# Designing a minibinder against a Natrialbaceae acyl dehydratase

The surface that the binder covered on this Natrialbaceae acyl dehydratase had two parts: an exposed β-strand edge offering backbone hydrogen bonds, and a neighboring hydrophobic patch with a polar rim.

Target sequence: MADATDRIRFADLEIGHEVVTHSRTITEADVREFAGVSGDFNPLHLSESYTADLPFGEPIAHGALLFAVTTGLLWQYRHERPETVAFYGVDSLRFTEPVTMGTTVHAESELIEKEPRDHPVGDGVARYETRLVTDGGTVAISCELLTLVR

Starting binder, 94 residues: GDDDDDVVVDVDVEVDEDEDGDVSVSLKAVFPFNKGSRNNDEARQKFQEAMAAIEQAKEDWQAENGDDNEEARQAFLAMMMWVEAQYRAYLASS

Folding the sequences together gives this model.
């Protein structure tokens, strides 16, 4: 069992609670490693010559990498953590702006809905409006993350 | 309980285009989870079912829309990798 004093139970979750994470910079190394792990070697992410004539003029990070970064930043946030027992789903995942190497990002979330569930291992589903935001204020990812909380 | 109470791997992928022309994708894929059972064969089966469902949703979407939409490609990739990460975390938590 998670330590109850360090975690927030489903009944105690407050709609409107916001998280703003620390930042990290998206690097060329991140993108090259992600291509190897994912098998996605599309030149949009890896080729300067291919991208030179595209709107941003340079390679962009995989959206899927940015989604993994988003969830990773939220998971590393250690304050007022819900007692999450499972991931439940993702709604309305959008990649709204491309991100180039060297861009610094952080994640933001807000609890917007909680729905009680009679579930063997959890008490309800929490829905979080979620964004990955660049230092320039541009939203690169938006979605709603769903978790099962005890 | 009824189907709403089950923690079951279901994949429902929905792709929409918003008013800005951006594609959005939704996935309902419940993490296979009951660590109390510790049944690695069952967890593997649930993982395989989830991956097959995402792949089928991708094939169905591409049959209607083509395979050159980058946002959709990345959304399907994100969903597959997210499910795989949950499965790996389950295995590592033993």
């Amino acid at each position: 069992m998670a330590d109850a004093t360090d975690r927030i139970r489903f009944a105690d979750l407050e709609i409107g609670h916001e998280v703003v994470t620390h930042s990290r910079t998206i690097t060329e190394a991140d993108v090259r490693e992600f291509a190897g792990v994912s098998g996605d070697f599309n030149p949009l992410h890896l080729s300067e010559s291919y991208t030179a004539d595209l709107p941003f003029g340079e390679p962009i990070a995989h959206g899927a990498l940015l989604f993994a970064v988003t969830t990773g930043l939220l998971w590393q946030y250690r304050h007022e953590r819900p007692e999450t027992v499972a991931f439940y789903g993702v709604d309305s995942l959008r990649f709204t702006e491309p991100v180039t190497m060297g861009t610094t990002v952080h994640a933001e979330s807000e609890l917007i809905e909680k729905e009680p569930r009679d579930h063997p291992v959890g008490d309800g589903v929490a829905r979080y409006e979620t964004r990955l935001v660049t230092d320039g204020g541009t939203v690169a990812i938006s979605c709603e993350l769903l978790t099962l909380v005890r | 309980g009824d189907d709403d109470d089950d923690v079951v791997v279901d994949v429902d992928v929905e792709v929409d285009e918003d008013e800005d022309g951006d594609v959005s994708v939704s996935l309902k894929a419940v993490f296979p989870f009951n660590k109390g059972s510790r049944n690695n064969d069952e967890a593997r089966q649930k993982f395989q079912e989830a991956m097959a469902a995402i792949e089928q949703a991708k094939e169905d979407w591409q049959a209607e829309n083509g395979d050159d939409n980058e946002e959709a490609r990345q959304a399907f990739l994100a969903m597959m990798m997210w499910v795989e990460a949950q499965y790996r975390a389950y295995l590592a938590s033993s």

The binder's second strand paired with target Val90, Ser92 and Leu93. Its second helix lay across target Phe34, Ala64, Phe67 and Phe87, and reached Asp40 and His45 on the rim.

All structures and effects here were computed by modelling the interface, and none was measured. Each mutant was compared with the reference, meaning the best design up to that point.

## D5E, V25I, L27F

The predicted effect of D5E, V25I and L27F was neutral. Binder positions 25 and 27 kept their backbone hydrogen bonds to the target strand, which need no particular side chain. Glu5 settled against target Pro120, while binder Met79 lost contact with target Phe67.

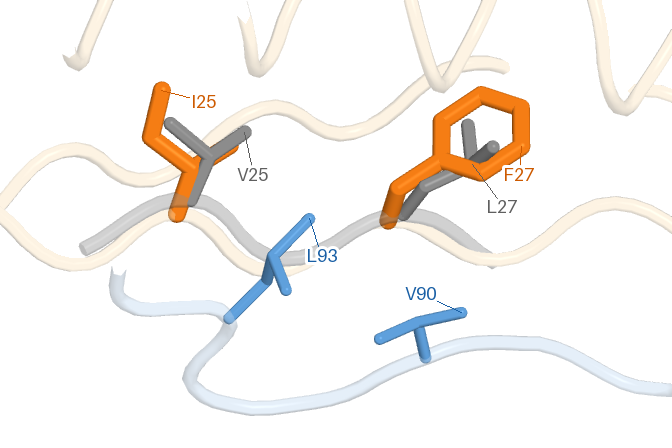
V25I and L27F beside target Val90 and Leu93, with old side chains gray, new ones orange and target residues blue. Each close-up shows one of several predicted models, with close polar atoms joined by dashes; the text counts only contacts that most of the models share.

## S26H, F31L, Q74A

With S26H, F31L and Q74A, the modelled interface deteriorated sharply, and no reliable pose emerged. Binder Gln74 had hydrogen-bonded to target Asp40, His45 and the backbone of Gly63 and Ala64. Alanine's methyl group cannot make those bonds, so Q74A is a plausible cause, although the strand substitutions may have contributed.

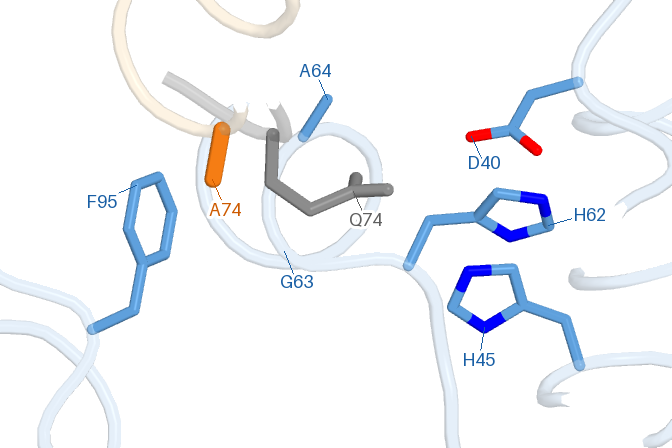
Q74A with target Asp40, His45, His62, Gly63, Ala64 and Phe95.

## E71V, R73Q, Q86M

The mutant carrying E71V, R73Q and Q86M underperformed in silico. Val71 gained packing against target Phe95, and Met86 touched target Phe87 as glutamine had. However, neutral Gln73 gave up arginine's salt bridge to target Asp40, and binder Gln74 lost its bond to target His45. The polar losses may have outweighed the added packing.

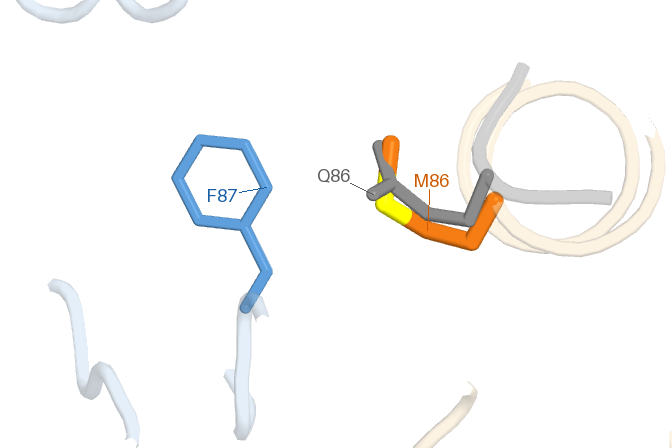
Q86M next to target Phe87.

## D22E, S26A, L77Y

D22E, S26A and L77Y were computed to be strongly unfavorable, leaving the binder's placement uncertain. Binder Leu77 had nestled among target Phe34, Ser38, Asp40 and Ala64, where a rigid tyrosine ring might not fit. Ala26 also removed a hydroxyl from beside the target strand.

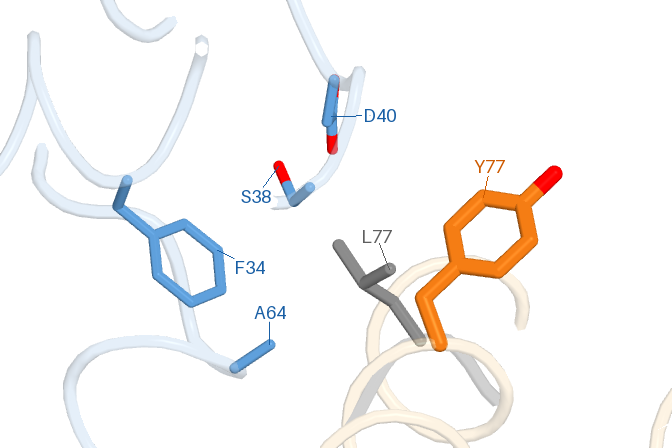
L77Y overlaid on the reference pose, with target Phe34, Ser38, Asp40 and Ala64.

## D22E, S26D, E70M

For D22E, S26D and E70M, the predicted effect was negative. Glu22 reached target Thr96, but Asp26 put a like charge beside target Asp91. Met70 relieved a similar repulsion with target Asp40 and packed against Asn42 and Leu44, at the cost of a hydrogen bond to His45. Salt bridges to target Arg94 and Asp40 also disappeared, suggesting a poor electrostatic trade overall.

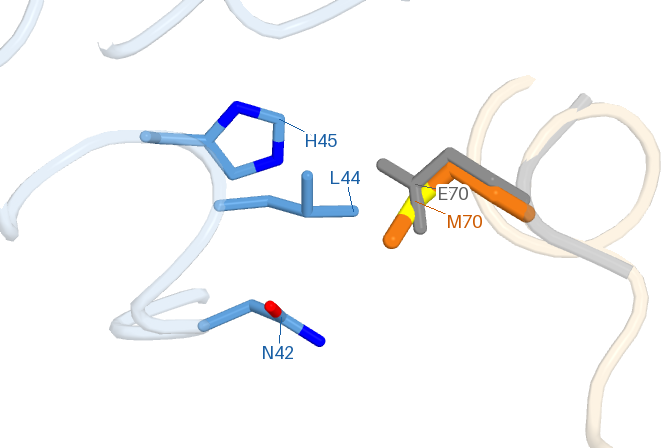
E70M with target Asn42, Leu44 and His45.

## F31L, S37D

F31L with S37D left the modelled interface essentially unchanged. Leu31 only grazed target Ala86 and Phe87, as phenylalanine had, and binder loop position 37 made no lasting contact with either side chain.

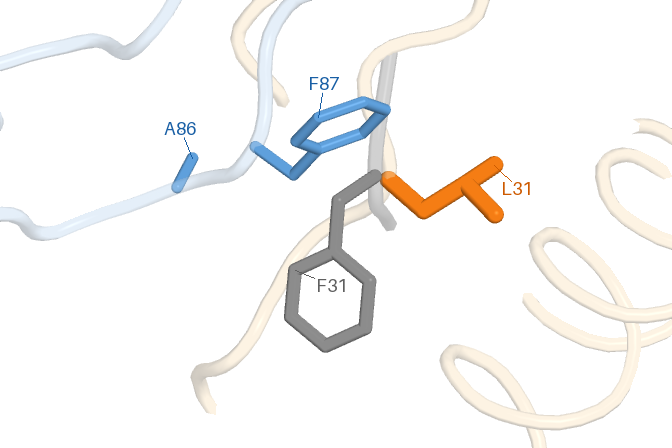
F31L near target Ala86 and Phe87.

## D22W, E70F

The aromatic pair D22W and E70F was computed to be unfavorable. Trp22 spread over target Arg94, Phe95 and Thr96, and Phe70 rested against target Leu44 and His45. Meanwhile, both hydrogen bonds to His45 and binder Arg73's salt bridge were lost. Aromatic bulk was apparently a poor exchange for these polar contacts.

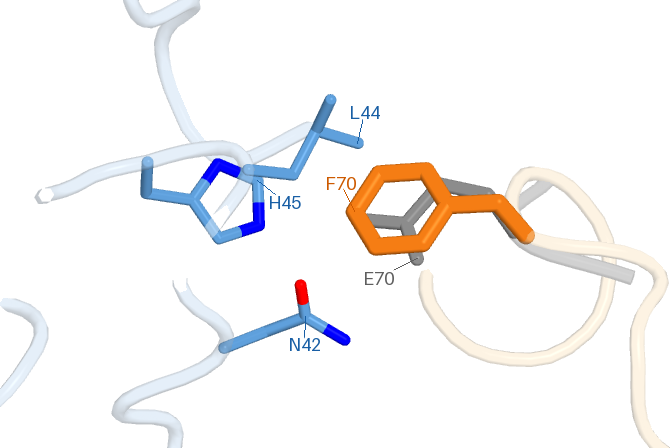
E70F with target Asn42, Leu44 and His45.

## V7S, M81N, Q86K

Together, V7S, M81N and Q86K had a large negative predicted effect, with no dependable binding geometry. Binder Met81 had covered target Phe34 and Ser38, which short, polar asparagine would probably do poorly. Lys86 introduced a charge where glutamine had touched target Phe87. Binder Val7 had no stable contact to lose.

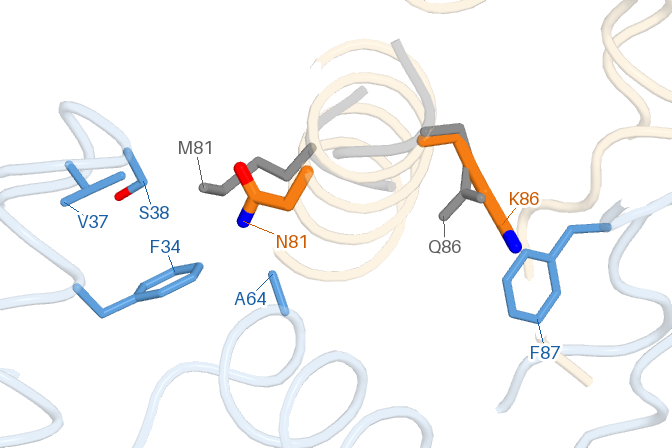
M81N and Q86K overlaid on the reference pose, with target Phe34, Val37, Ser38, Ala64 and Phe87.

## S26I, F33E, E70D

The modelled interface deteriorated severely with S26I, F33E and E70D. Ile26 lacked serine's hydrogen bond to the backbone of target Ser92, and neighboring binder Val25 lost its pairing with target Leu93, suggesting a loosened sheet. Glu33 lost a faint contact with target Ala86. The shorter Asp70 still touched target Leu44 but no longer bonded to His45.

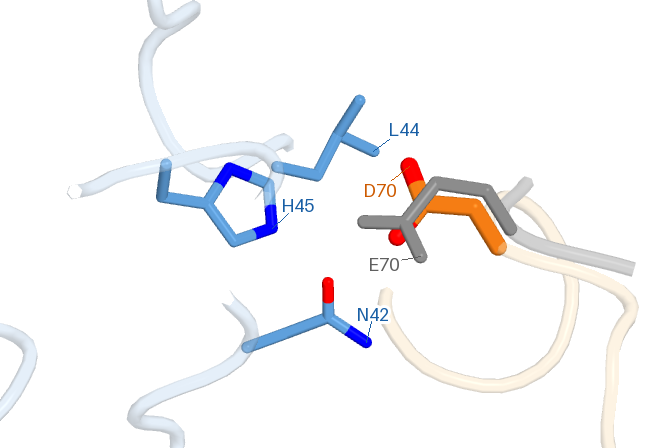
E70D with target Asn42, Leu44 and His45.

## D22E, S24L, W82Q

The D22E, S24L and W82Q mutant underperformed badly in silico and could not be placed with confidence. Binder Trp82 had spanned target Phe67, Phe87, Gly89 and Val90. Replacing that broad ring with a polar amide is a likely cause, though Leu24 also added bulk beside target Ser92 and Arg94.

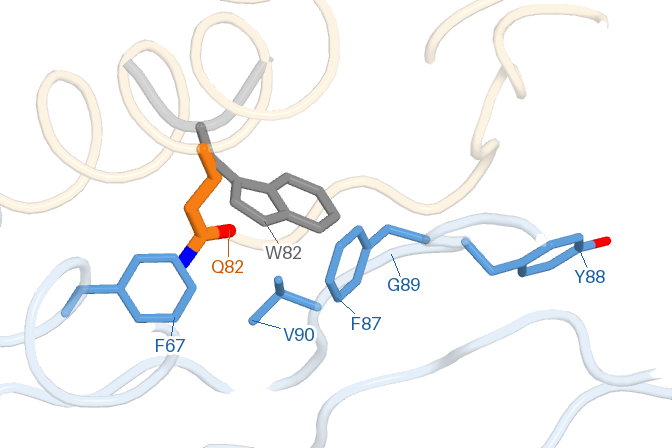
W82Q overlaid on the reference pose, with target Phe67, Phe87, Tyr88, Gly89 and Val90.

## S26T, Y90F

S26T and Y90F were computed to make no appreciable difference. Threonine retained a hydroxyl, which bonded to target Asp91 instead of the Ser92 backbone, perhaps an even exchange. Binder position 90 had no persistent target contact before or after.

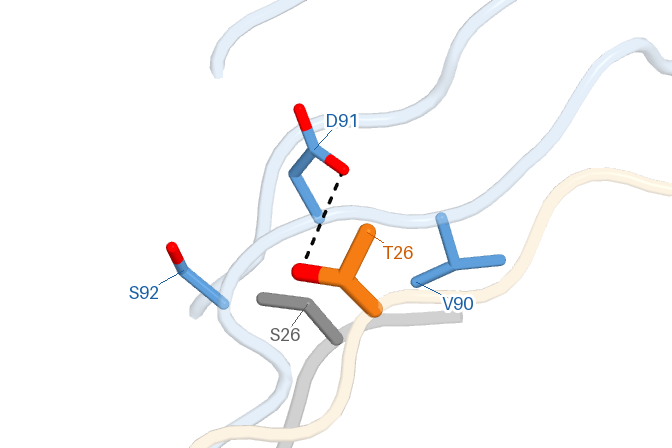
S26T with target Val90, Asp91 and Ser92.

## L27R, F31H, Q86V

The predicted effect of L27R, F31H and Q86V was strongly negative, and the pose was unresolved. Arg27 put a charge at the position that had paired with target Val90, possibly disturbing hydrophobic packing around the strand. His31 and Val86 both altered the binder's surface near target Phe87, so the cause remained ambiguous.

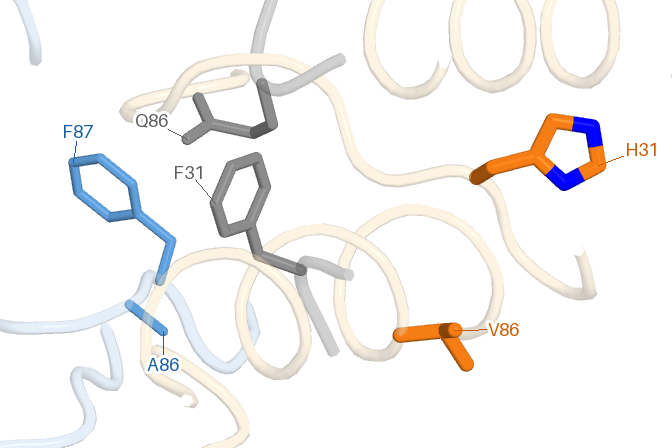
F31H and Q86V overlaid on the reference pose, with target Ala86 and Phe87.

## V9E, F31L, S37D

With V9E, F31L and S37D, the modelled interface improved, and this mutant became the reference. Leu31 now packed against target Phe87 and formed a backbone hydrogen bond with it, extending the strand pairing. Binder Met79 shifted from target Phe67 to Leu93, and binder Trp82 lost contact with target Gly89 and Val90.

F31L and S37D had been neutral as a pair, so V9E made the difference in this background. Glu9 had no stable target contact, and the contacts do not explain how it helped.

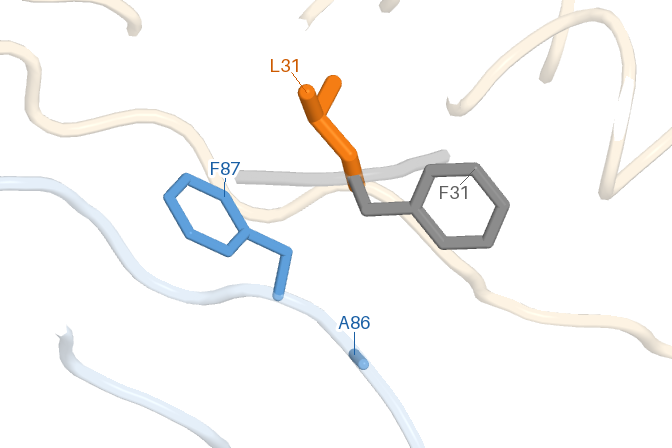
F31L with target Ala86 and Phe87.

## L27D, Q86Y

L27D and Q86Y were computed to be highly unfavorable, yielding no trustworthy pose. Aspartate is a poor strand former and, like arginine earlier, placed a charge at the position paired with target Val90. That may explain the result, since binder Gln86 made no consistent contact in this reference, though a bulky Tyr86 could also have interfered.

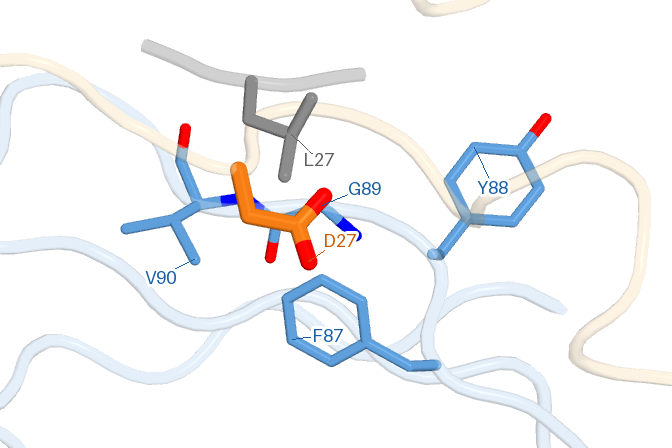
L27D overlaid on the reference pose, with target Phe87, Tyr88, Gly89 and Val90.

## A29Y, E70T, A75L

The combination of A29Y, E70T and A75L performed on a par with the reference in silico. Tyr29 kept the backbone bond to target Tyr88, and the larger Leu75 reached target Leu93 and Phe95. Thr70 lost the bond to target His45, and binder residues 31 and 33 lost their pairing with target Phe87 and Val85. Gains and losses seemingly cancelled, and the mutant was not retained.

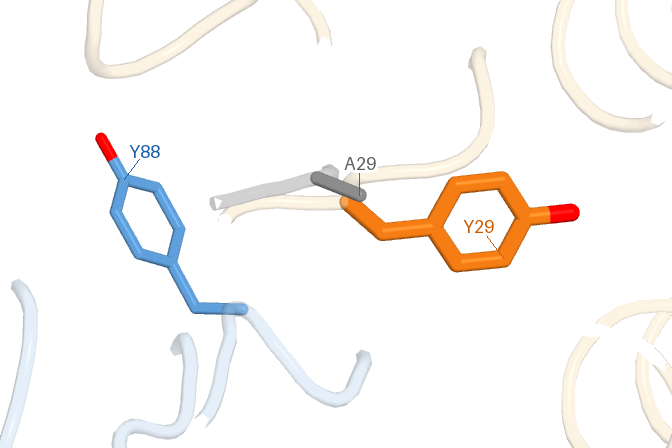
A29Y beside target Tyr88.

## D2L, S24V

D2L and S24V had a negative predicted effect. Val24 touched target Ser92 and Arg94 just as serine had, and binder position 2 stayed out of stable contact, so the contacts offer no explanation.

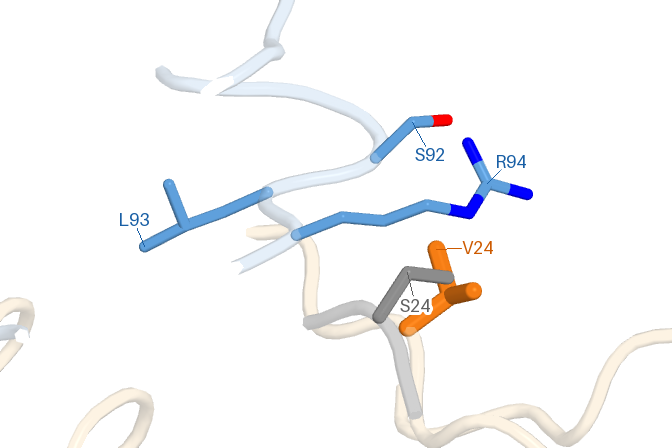
S24V with target Ser92, Leu93 and Arg94.

## V25I, F33L

The V25I and F33L mutant outperformed the reference in silico and replaced it. Ile25, larger than valine, packed against target Leu93 and made backbone bonds to both Ser92 and Leu93, where valine had held only the latter. Leu33 gave up contact with target Phe87 but kept its packing on Thr84, Val85 and Ala86 and its backbone bond to Val85. Binder Met79 moved back to target Phe67.

Tighter strand pairing may explain the gain. V25I had also appeared in a neutral mutant, however, so neither substitution can be credited alone.

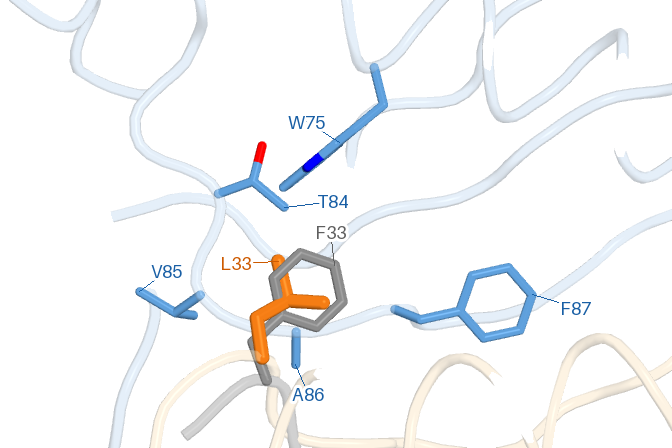
F33L with target Trp75, Thr84, Val85, Ala86 and Phe87.

## V23A, L31F, L77M

V23A, L31F and L77M made the modelled interface deteriorate steeply. Restoring phenylalanine at binder position 31 coincided with loss of the backbone bond to target Phe87. Flexible Met77 kept contact with target Ser38 and Ala64 but not Phe34, so both strand and helix probably suffered. Ala23, like valine, only brushed target Leu93 and Arg94.

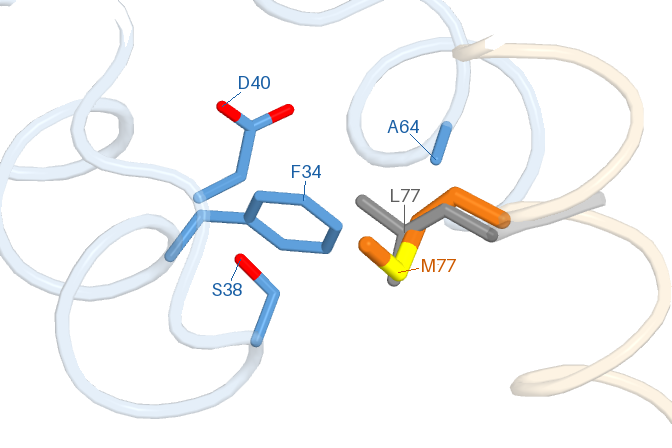
L77M with target Phe34, Ser38, Asp40 and Ala64.

## The resulting design and the target's preferences

The best design carried V9E, V25I, F31L, F33L and S37D. Its modelled interface was confidently predicted and far better than the starting one.

Final sequence: GDDDDDVVEDVDVEVDEDEDGDVSISLKAVLPLNKGDRNNDEARQKFQEAMAAIEQAKEDWQAENGDDNEEARQAFLAMMMWVEAQYRAYLASS

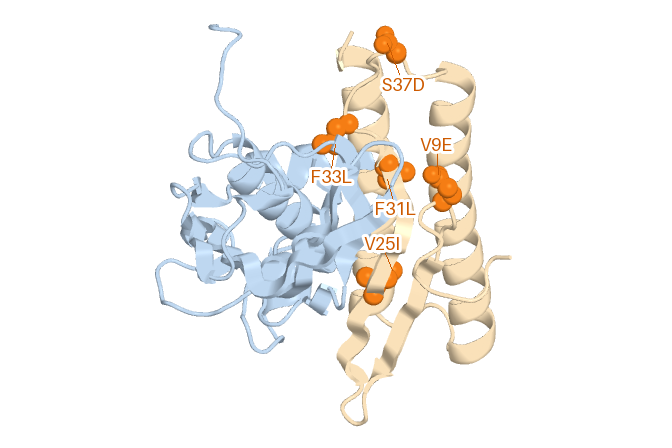
The final complex, with the target pale blue, the binder pale orange and side chains that differ from the start as orange spheres.

The predictions favored a long binder strand pairing with the target from Val85 to Leu93. Ile25, Leu31 and Leu33 suited it, along with an uncharged hydrophobic residue at 27 and a small hydroxyl side chain at 24 and 26. Binder Asp18 and Asp22 complemented target Arg94.

On the binder helix, the predictions favored keeping Leu77 and Met81 against target Phe34, Ala78 and Met79 against Phe67, and Trp82 across Phe67 and Phe87. Gln74 supplied hydrogen bonds to target Asp40 and the Gly63–Ala64 backbone. Binder Glu70 bonded to target His45, although threonine was tolerated there in one combination.

The features to avoid, by these predictions, were charge at binder position 27, an acid facing target Asp91, polar replacements for Met81 or Trp82, and extra bulk gained at the expense of polar contacts. Because every mutant combined substitutions, these position-by-position preferences remain inferences.